Tuning a nanobody against RepC

The starting design is a 113-residue nanobody aimed at the replication initiation protein RepC from Rhizobium, or possibly one domain of it. All structures and effects described here are computed predictions, not measurements.

Target: SLNAGDLGTACPDAMEFIGDVRSDRDLIMGVSRMRGAFGVSASGWEEATREIGALCASATLVYVVQMQTRPAPGSDPIKNAGGYFRAMVRLIKAGQVDLPREIFKMKTVHL

Starting design: QVQLQESGGGLVQAGGSLRLSCAASGNTSSIKAMGWYRQAPGKEREFVAAISRSGLALYADSVKGRFTISRDNAKNTVYLQMNSLKPEDTAVYYCASINFLYWGQGTQVTVSS

Predicted complex (target, then binder):
């Protein structure tokens, strides 16, 4: 299951921009306020929260920003964070991406 | 309980440069990321650049390669070096904590063609 602690470990670069996060609510509020800076429109954010829930949408955007800031080895940088975010939301909704599993993998990549 | 004060704005010809400064005072230990937003007349305030306490930087696509954000943690000051300025960069530039808790009053940047 997703929680702010896992994101702090998996996505440390992205989380530096969110501020102090002591609860899932803090994460949701912080990401919502930063969504524009991360390249996500208000309507895109509303759709994502409706489709996969606020916590999952928040974790997804943090993940995308982390990959944009420090891509996995051998990966191209993300050029359009908003588009990537929308694509990820669609894949998560369709069950084609297991976000908790992707977050876990990120924790083990930071050696 | 944090005050942000911008400086360094002004009038500059297209192609020119300006350096903005933002000094933070008050309970600055609570500030982690700082950055710059801008607002042109009749438009919504938009993100320009941000920098984390550790020095990680984010930029809007429209300014990448032209603007550089930096910070001096000892002085609690963030800088925005703006090069190759264009008329569309004309706006009031606001310093902010990135989670929108604190804002400066803004400094005008005007780029003439």
């Amino acid at each position: 299951s997703l929680n702010a602690g896992d994101l702090g470990t998996a996505c440390p670069d992205a989380m530096e921009f969110i501020g102090d996060v002591r609860s899932d609510r803090d994460l949701i509020m912080g990401v919502s306020r930063m969504r524009g800076a991360f390249g996500v429109s208000a309507s895109g954010w509303e759709e994502a929260t409706r489709e996969i829930g606020a916590l999952c949408a928040s974790a997804t955007l943090v993940y995308v920003v982390q990959m944009q800031t420090r891509p996995a080895p051998g990966s191209d940088p993300i050029k359009n964070a908003g588009g990537y975010f929308r694509a990820m939301v669609r894949l998560i909704k369709a069950g084609q991406v297991d976000l908790p599993r992707e977050i876990f993998k990120m924790k083990t990549v930071h050696l | 309980q944090v005050q942000l004060q911008e400086s360094g704005g002004g009038l500059v010809q297209a192609g020119g440069s300006l350096r903005l400064s933002c000094a933070a005072s008050g309970n600055t230990s609570s500030i982690k990321a700082m950055g710059w937003y801008r607002q042109a007349p009749g438009k919504e305030r938009e993100f320009v650049a941000a920098i984390s306490r550790s020095g990680l930087a984010l930029y809007a696509d429209s300014v990448k390669g032209r603007f550089t954000i930096s910070r001096d943690n000892a002085k609690n000051t963030v800088y925005l070096q703006m090069n190759s300025l264009k008329p569309e960069d004309t706006a009031v530039y606001y310093c902010a904590s990135i989670n929108f808790l604190y804002w400066g009053q803004g400094t005008q940047v005007t780029v003439s063609s």

Numbering runs sequentially along each chain, not by an antibody scheme. The nanobody sits on a mostly helical surface, where its A33 (CDR1), A50, S52, L56 and L58 (CDR2) and I98 (CDR3) gather around target F17. Binder K32 forms a salt bridge with D20 in a target loop, and framework F47 rests against target A37. Substitutions always refer to the binder.

1. Problem: Does I51L make the binder stick better? Solution: No, predicted binding stays roughly where it was. Both isoleucine and leucine at this CDR2 position only graze target F17, so the swap changes little at the interface.

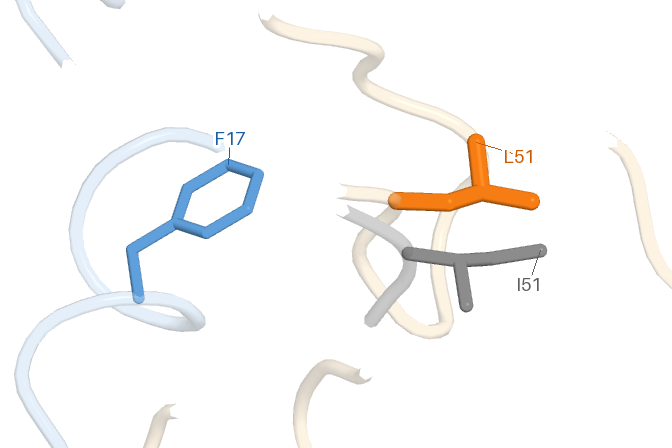
I51L near target F17, with the old side chain gray, the new one orange and target residues blue. The close-ups each come from a single predicted structure, whose polar contacts are dashed; the text goes by what most predictions agree on, which may be fewer bonds.

2. Problem: How should A33V rank against the best design so far? Solution: About level in predicted binding, and it is not kept. Valine lies against target F17 as alanine does, but binder A50 and I98 lose their contact with that ring, perhaps offsetting the added surface.

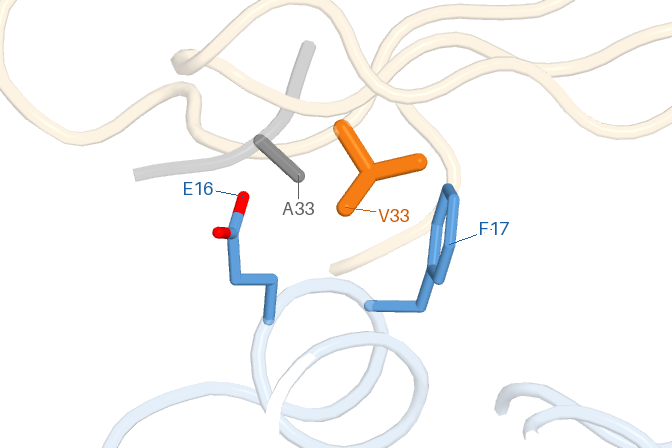
A33V with target E16 and F17.

3. Problem: Should we worry that L56F might wreck binding? Solution: No, it is predicted to enhance it. Leucine touches target D13 and F17, whereas phenylalanine keeps F17 and reaches Q68 and T69. The broader ring plausibly covers more of the target, although binder S52 loses contact with target E16. This mutant becomes the best design so far.

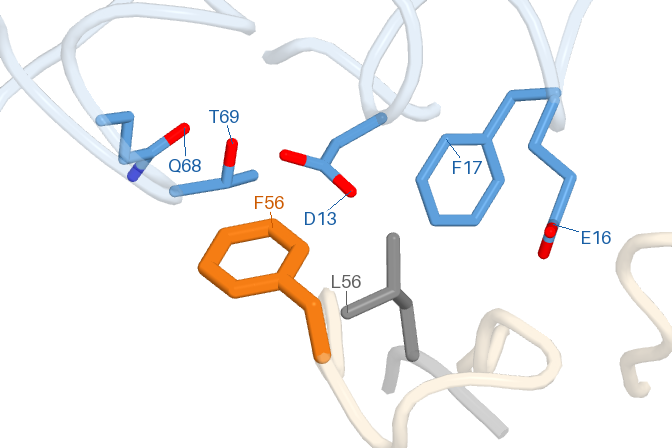
L56F with target D13, E16, F17, Q68 and T69.

4. Problem: With F56 in place, does A33V improve binding? Solution: No, predicted binding now worsens. Valine still meets target F17, but the contacts around target E16 rearrange: binder S52 and S54 gain hydrogen bonds to it, while K32 and R53 lose their packing and R53 its backbone hydrogen bond. A substitution tolerated in one background can be costly in another.

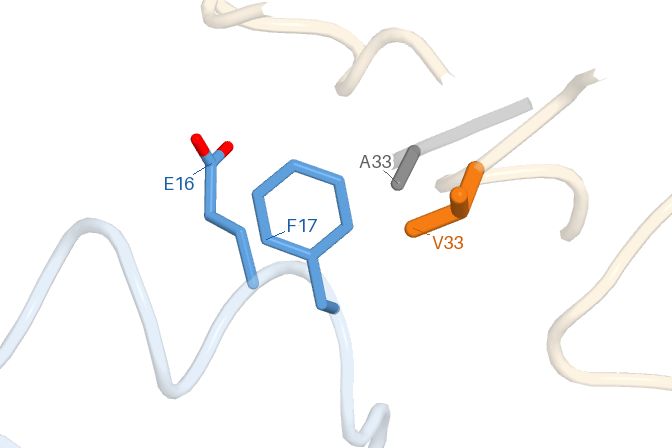
A33V beside target E16 and F17.

5. Problem: Where does I98T rank against the best design so far? Solution: Level in the prediction, so it is set aside. In this background I98 no longer touches the target consistently, and threonine only brushes target F17. There seems to be little to lose or gain.

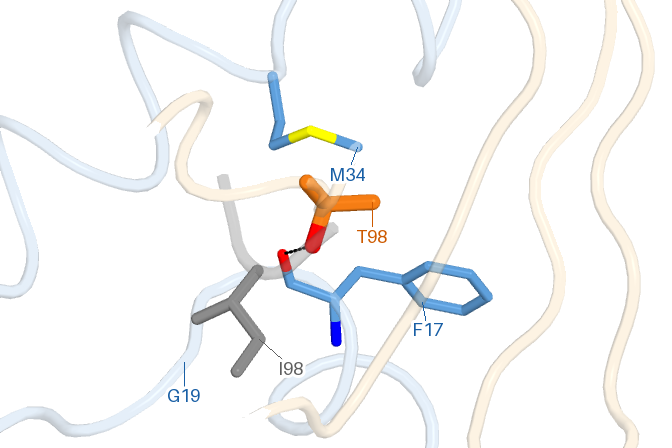
I98T with target F17, G19 and M34.

6. Problem: Is K32E/S54I/L58M a risk to binding? Solution: Yes, predicted binding is far worse, and no reliable complex emerges. Glutamate replaces the lysine that pairs with target D20, which could turn attraction into repulsion. Binder L58, lying against target F17 and F38, and the lightly engaged S54 change too, so the blame cannot be assigned.

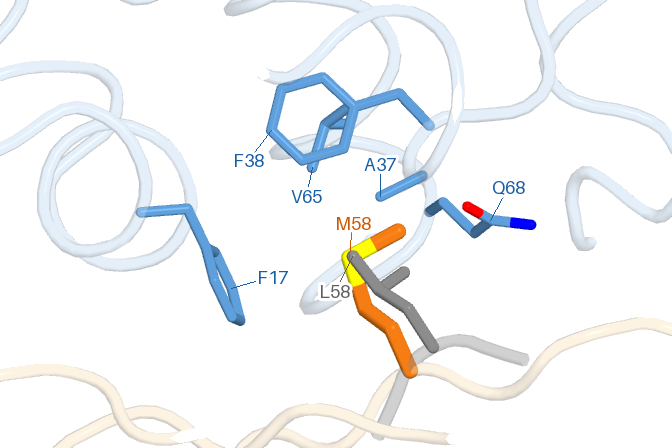
L58M with target F17, A37, F38, V65 and Q68.

7. Problem: Does K32L/F56R/N99P tighten binding? Solution: No, it is predicted to weaken it greatly. L32 touches target G19 but cannot form the D20 salt bridge. R56 trades the ring's packing for salt bridges with target D13 and E16, yet sits near the like-charged target R70, and binder R53 loses its hold on E16. P99 remains peripheral. New salt bridges need not repay what they displace.

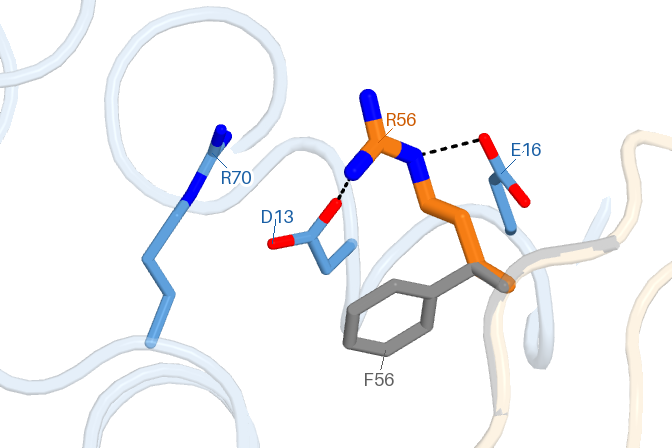
F56R with target D13, E16 and R70, the old binder laid onto the new pose.

8. Problem: How does A33F/R53Y/F100N compare with the best design so far? Solution: It falls far below in predicted binding, with no trustworthy placement on the target. Phenylalanine may be too large for alanine's spot against target F17. The mutant also gives up R53's salt bridge to target E16 and F100's contact with target R33, and any of these could matter.

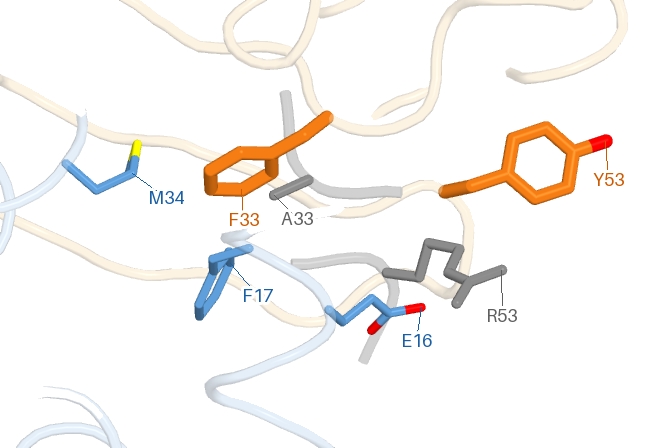
A33F and R53Y with target E16, F17 and M34.

9. Problem: Could F100Y damage binding? Solution: It seems to leave predicted binding alone, and is not carried forward. Phenylalanine at this CDR3 position leans on target R33, while tyrosine instead hydrogen-bonds to target D20. The exchange appears about even.

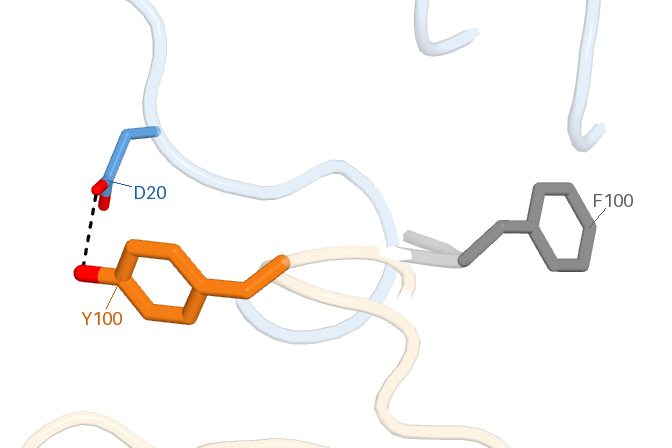
F100Y with target D20, the old binder laid onto the new pose.

10. Problem: Does S52W help the binder stick? Solution: No, predicted binding is far worse, and the model finds no convincing way to dock it. Serine sits directly against target F17, where there is probably no room for tryptophan.

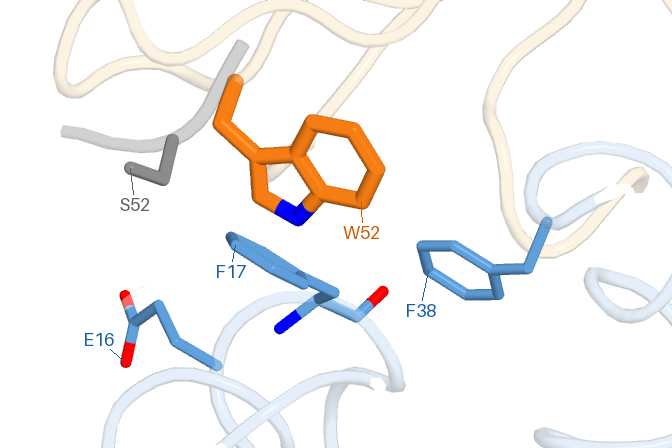
S52W with target E16, F17 and F38.

11. Problem: Where should S52A/F56W/F100P rank? Solution: Below the best design so far in predicted binding. A52 fits against target E16 and F17, and W56 keeps target F17 and T69 while exchanging Q68 for V65. Proline at 100 loses the contact with target R33. That loss is a plausible cost, though it is not tested alone.

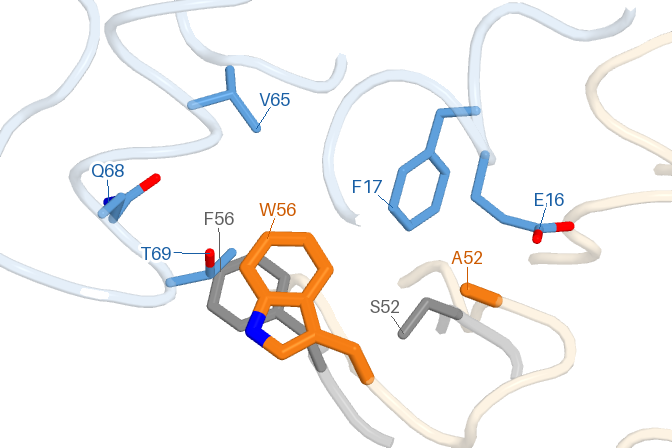
F56W and S52A with target E16, F17, V65, Q68 and T69.

12. Problem: Is there reason to worry about K32Y/I51F/F56L? Solution: Yes, binding is predicted to worsen sharply. Y32 lies against target G19 and D20 without a salt bridge, L56 lacks the ring's contacts with target F17 and Q68, and F51 still only skims F17. Binder R53 also lets go of target E16. Undoing L56F and losing the charge pairs probably both contribute.

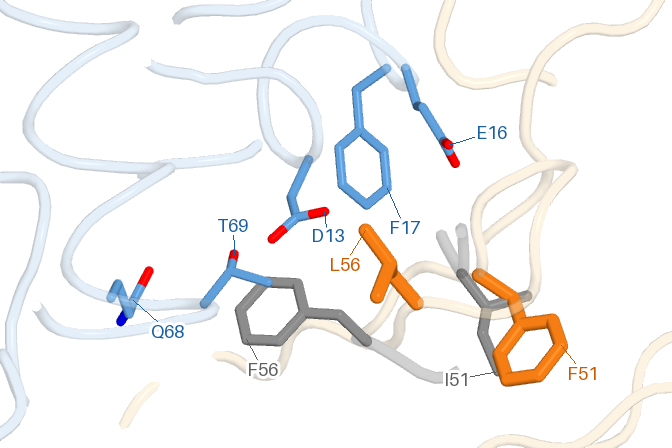
F56L and I51F with target D13, E16, F17, Q68 and T69.

13. Problem: Does A33M/A50E/N99D strengthen binding? Solution: No, the prediction is far worse and yields no dependable binding mode. Both alanines lie against target F17, so methionine may crowd the ring and glutamate may bury a charge beside it. N99 has only glancing contact with target I18 and R33, making its replacement a less obvious suspect.

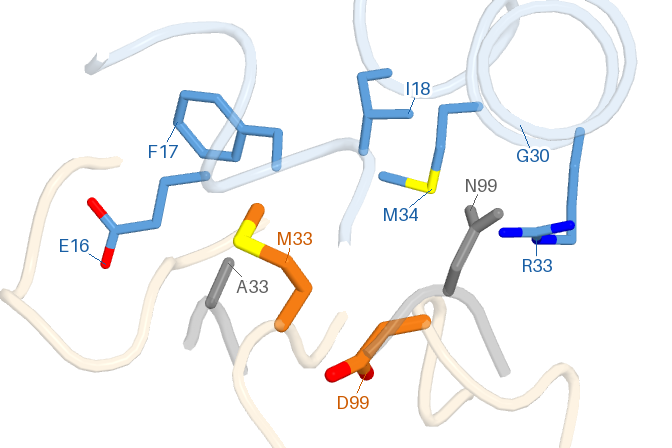
N99D and A33M with target E16, F17, I18, G30, R33 and M34.

14. Problem: How does K32N/A50G/F100L rank? Solution: Below the best design so far in predicted binding. Asparagine loses the salt bridge to target D20, glycine hardly reaches target F17, and leucine preserves the contact with target R33. Binder R53's salt bridge to target E16 also disappears. Thinner packing and lost charge pairs could each explain the decline.

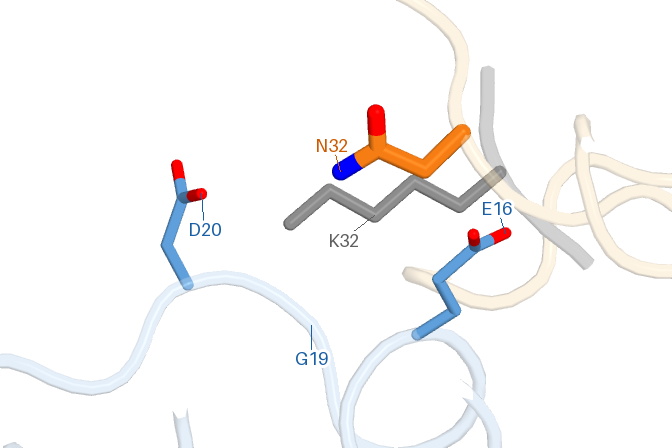
K32N with target E16, G19 and D20.

15. Problem: Might A33Y wreck binding? Solution: Yes, predicted binding drops steeply, with no credible docked arrangement. This single substitution supports the suspicion raised by the phenylalanine and methionine mutants: the space between position 33 and target F17 seems too tight for a large side chain.

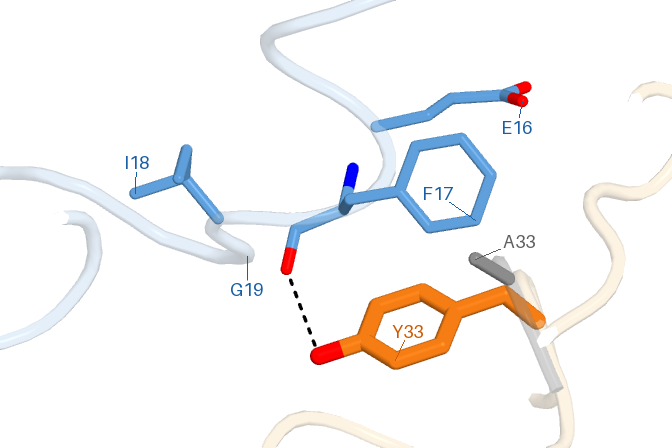
A33Y with target E16, F17, I18 and G19.

16. Problem: Does S52H make the binder hold on better? Solution: No, predicted binding is far worse. Histidine hydrogen-bonds to target D13 and touches T69, but serine's contact with target F17 is gone. Binder K32 loses its salt bridge to target D20, and R53 its backbone hydrogen bond to target E16. Like tryptophan, histidine appears too bulky here.

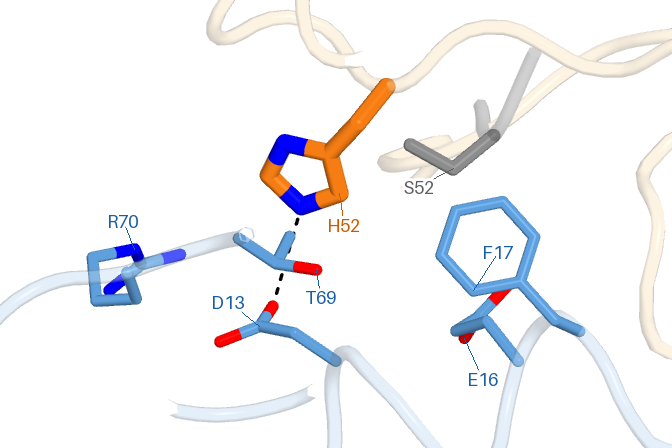
S52H with target D13, E16, F17, T69 and R70.

17. Problem: Where does A50L/S52W/F56G stand? Solution: Far below the best design so far in predicted binding, and its position on the target is unresolved. All three sites border target F17. S52W is this damaging on its own, and glycine also removes the F56 ring, so the mutant says little about leucine at 50.

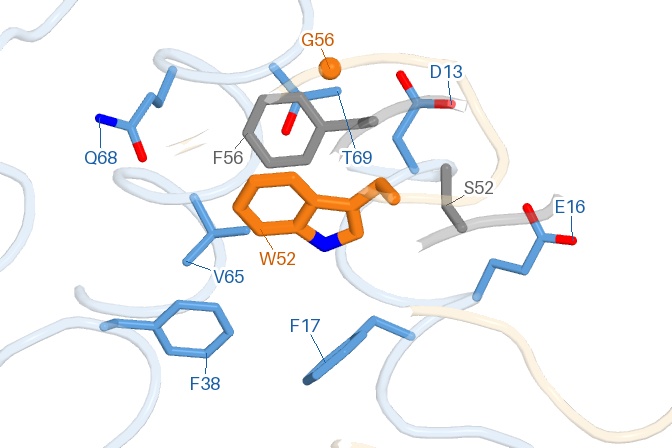
S52W and F56G with target D13, E16, F17, F38, V65, Q68 and T69.

18. Problem: Should S52G/I98T/N99D worry us? Solution: No, binding is predicted to improve. Where I98 has no lasting contact, T98 hydrogen-bonds to the backbone of target F17, nestles against target F17 and M34, and uses its own backbone to hydrogen-bond to target R33. G52 only brushes target E16 and F17, and D99 stays marginal near target I18, G19 and R33. Since I98T alone is neutral, its companions may help it settle into place. All three are carried forward.

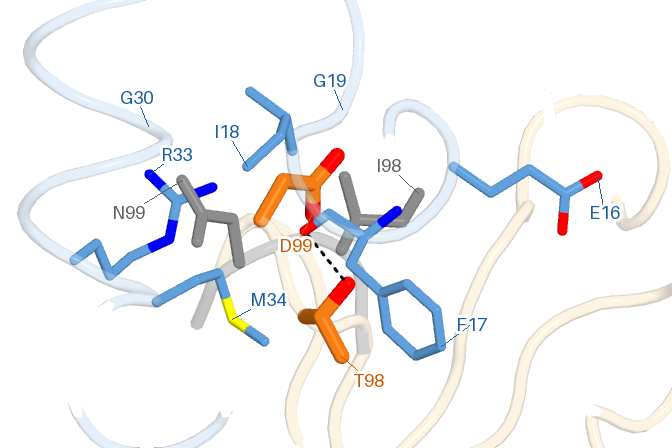
I98T and N99D with target E16, F17, I18, G19, G30, R33 and M34.

19. Problem: Does M34I/A50I/G55L make the binder stick better? Solution: Yes, predicted binding improves, and the mutant is kept. I50 offers target F17 more nonpolar surface than alanine, while binder positions 34 and 55 have no consistent target contact before or after. Binder F56 shifts from target F17 toward D13 and R70, and S54 gains a backbone hydrogen bond to target E16 as R53 loses its salt bridge. Better packing at 50 is plausible, but indirect effects from the other two cannot be excluded.

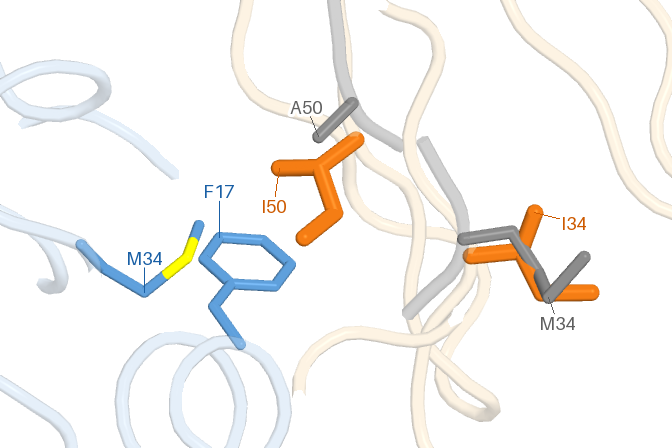
A50I and M34I with target F17 and M34.

The best design overall carries M34I/A50I/S52G/G55L/L56F/I98T/N99D. It is predicted to bind far better than the start, with a confidently modelled interface.

Final design: QVQLQESGGGLVQAGGSLRLSCAASGNTSSIKAIGWYRQAPGKEREFVAIIGRSLFALYADSVKGRFTISRDNAKNTVYLQMNSLKPEDTAVYYCASTDFLYWGQGTQVTVSS

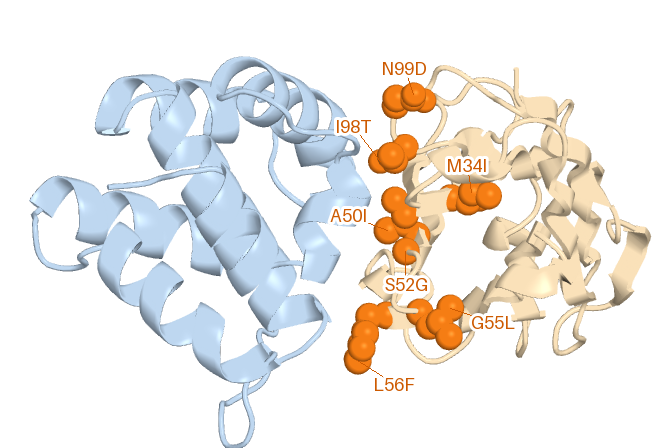
The whole final complex, with the target pale blue, the binder pale orange and side chains that differ from the start as orange spheres.

The predictions favor a close, largely nonpolar fit around target F17: alanine at binder position 33, isoleucine at 50, leucine at 58 and a very small residue at 52. Alongside glycine at 52 and aspartate at 99, threonine at 98 adds both packing and hydrogen bonds. Further out, they favor phenylalanine at 56, with F47 against target A37 and a ring at 100 near target R33 and M34.

On the acidic side of the site, the modelled interface pairs binder K32 with target D20, and uses the backbone of binder R53 and S54 to hydrogen-bond to target E16. Every mutant replacing K32 fares worse, though always with other substitutions present. The clearest thing to avoid is bulk at 33 or 52. With less certainty, the predictions also disfavor a negative charge at 32 or 50, arginine at 56, and losing the nonpolar contact at 100 with nothing in return.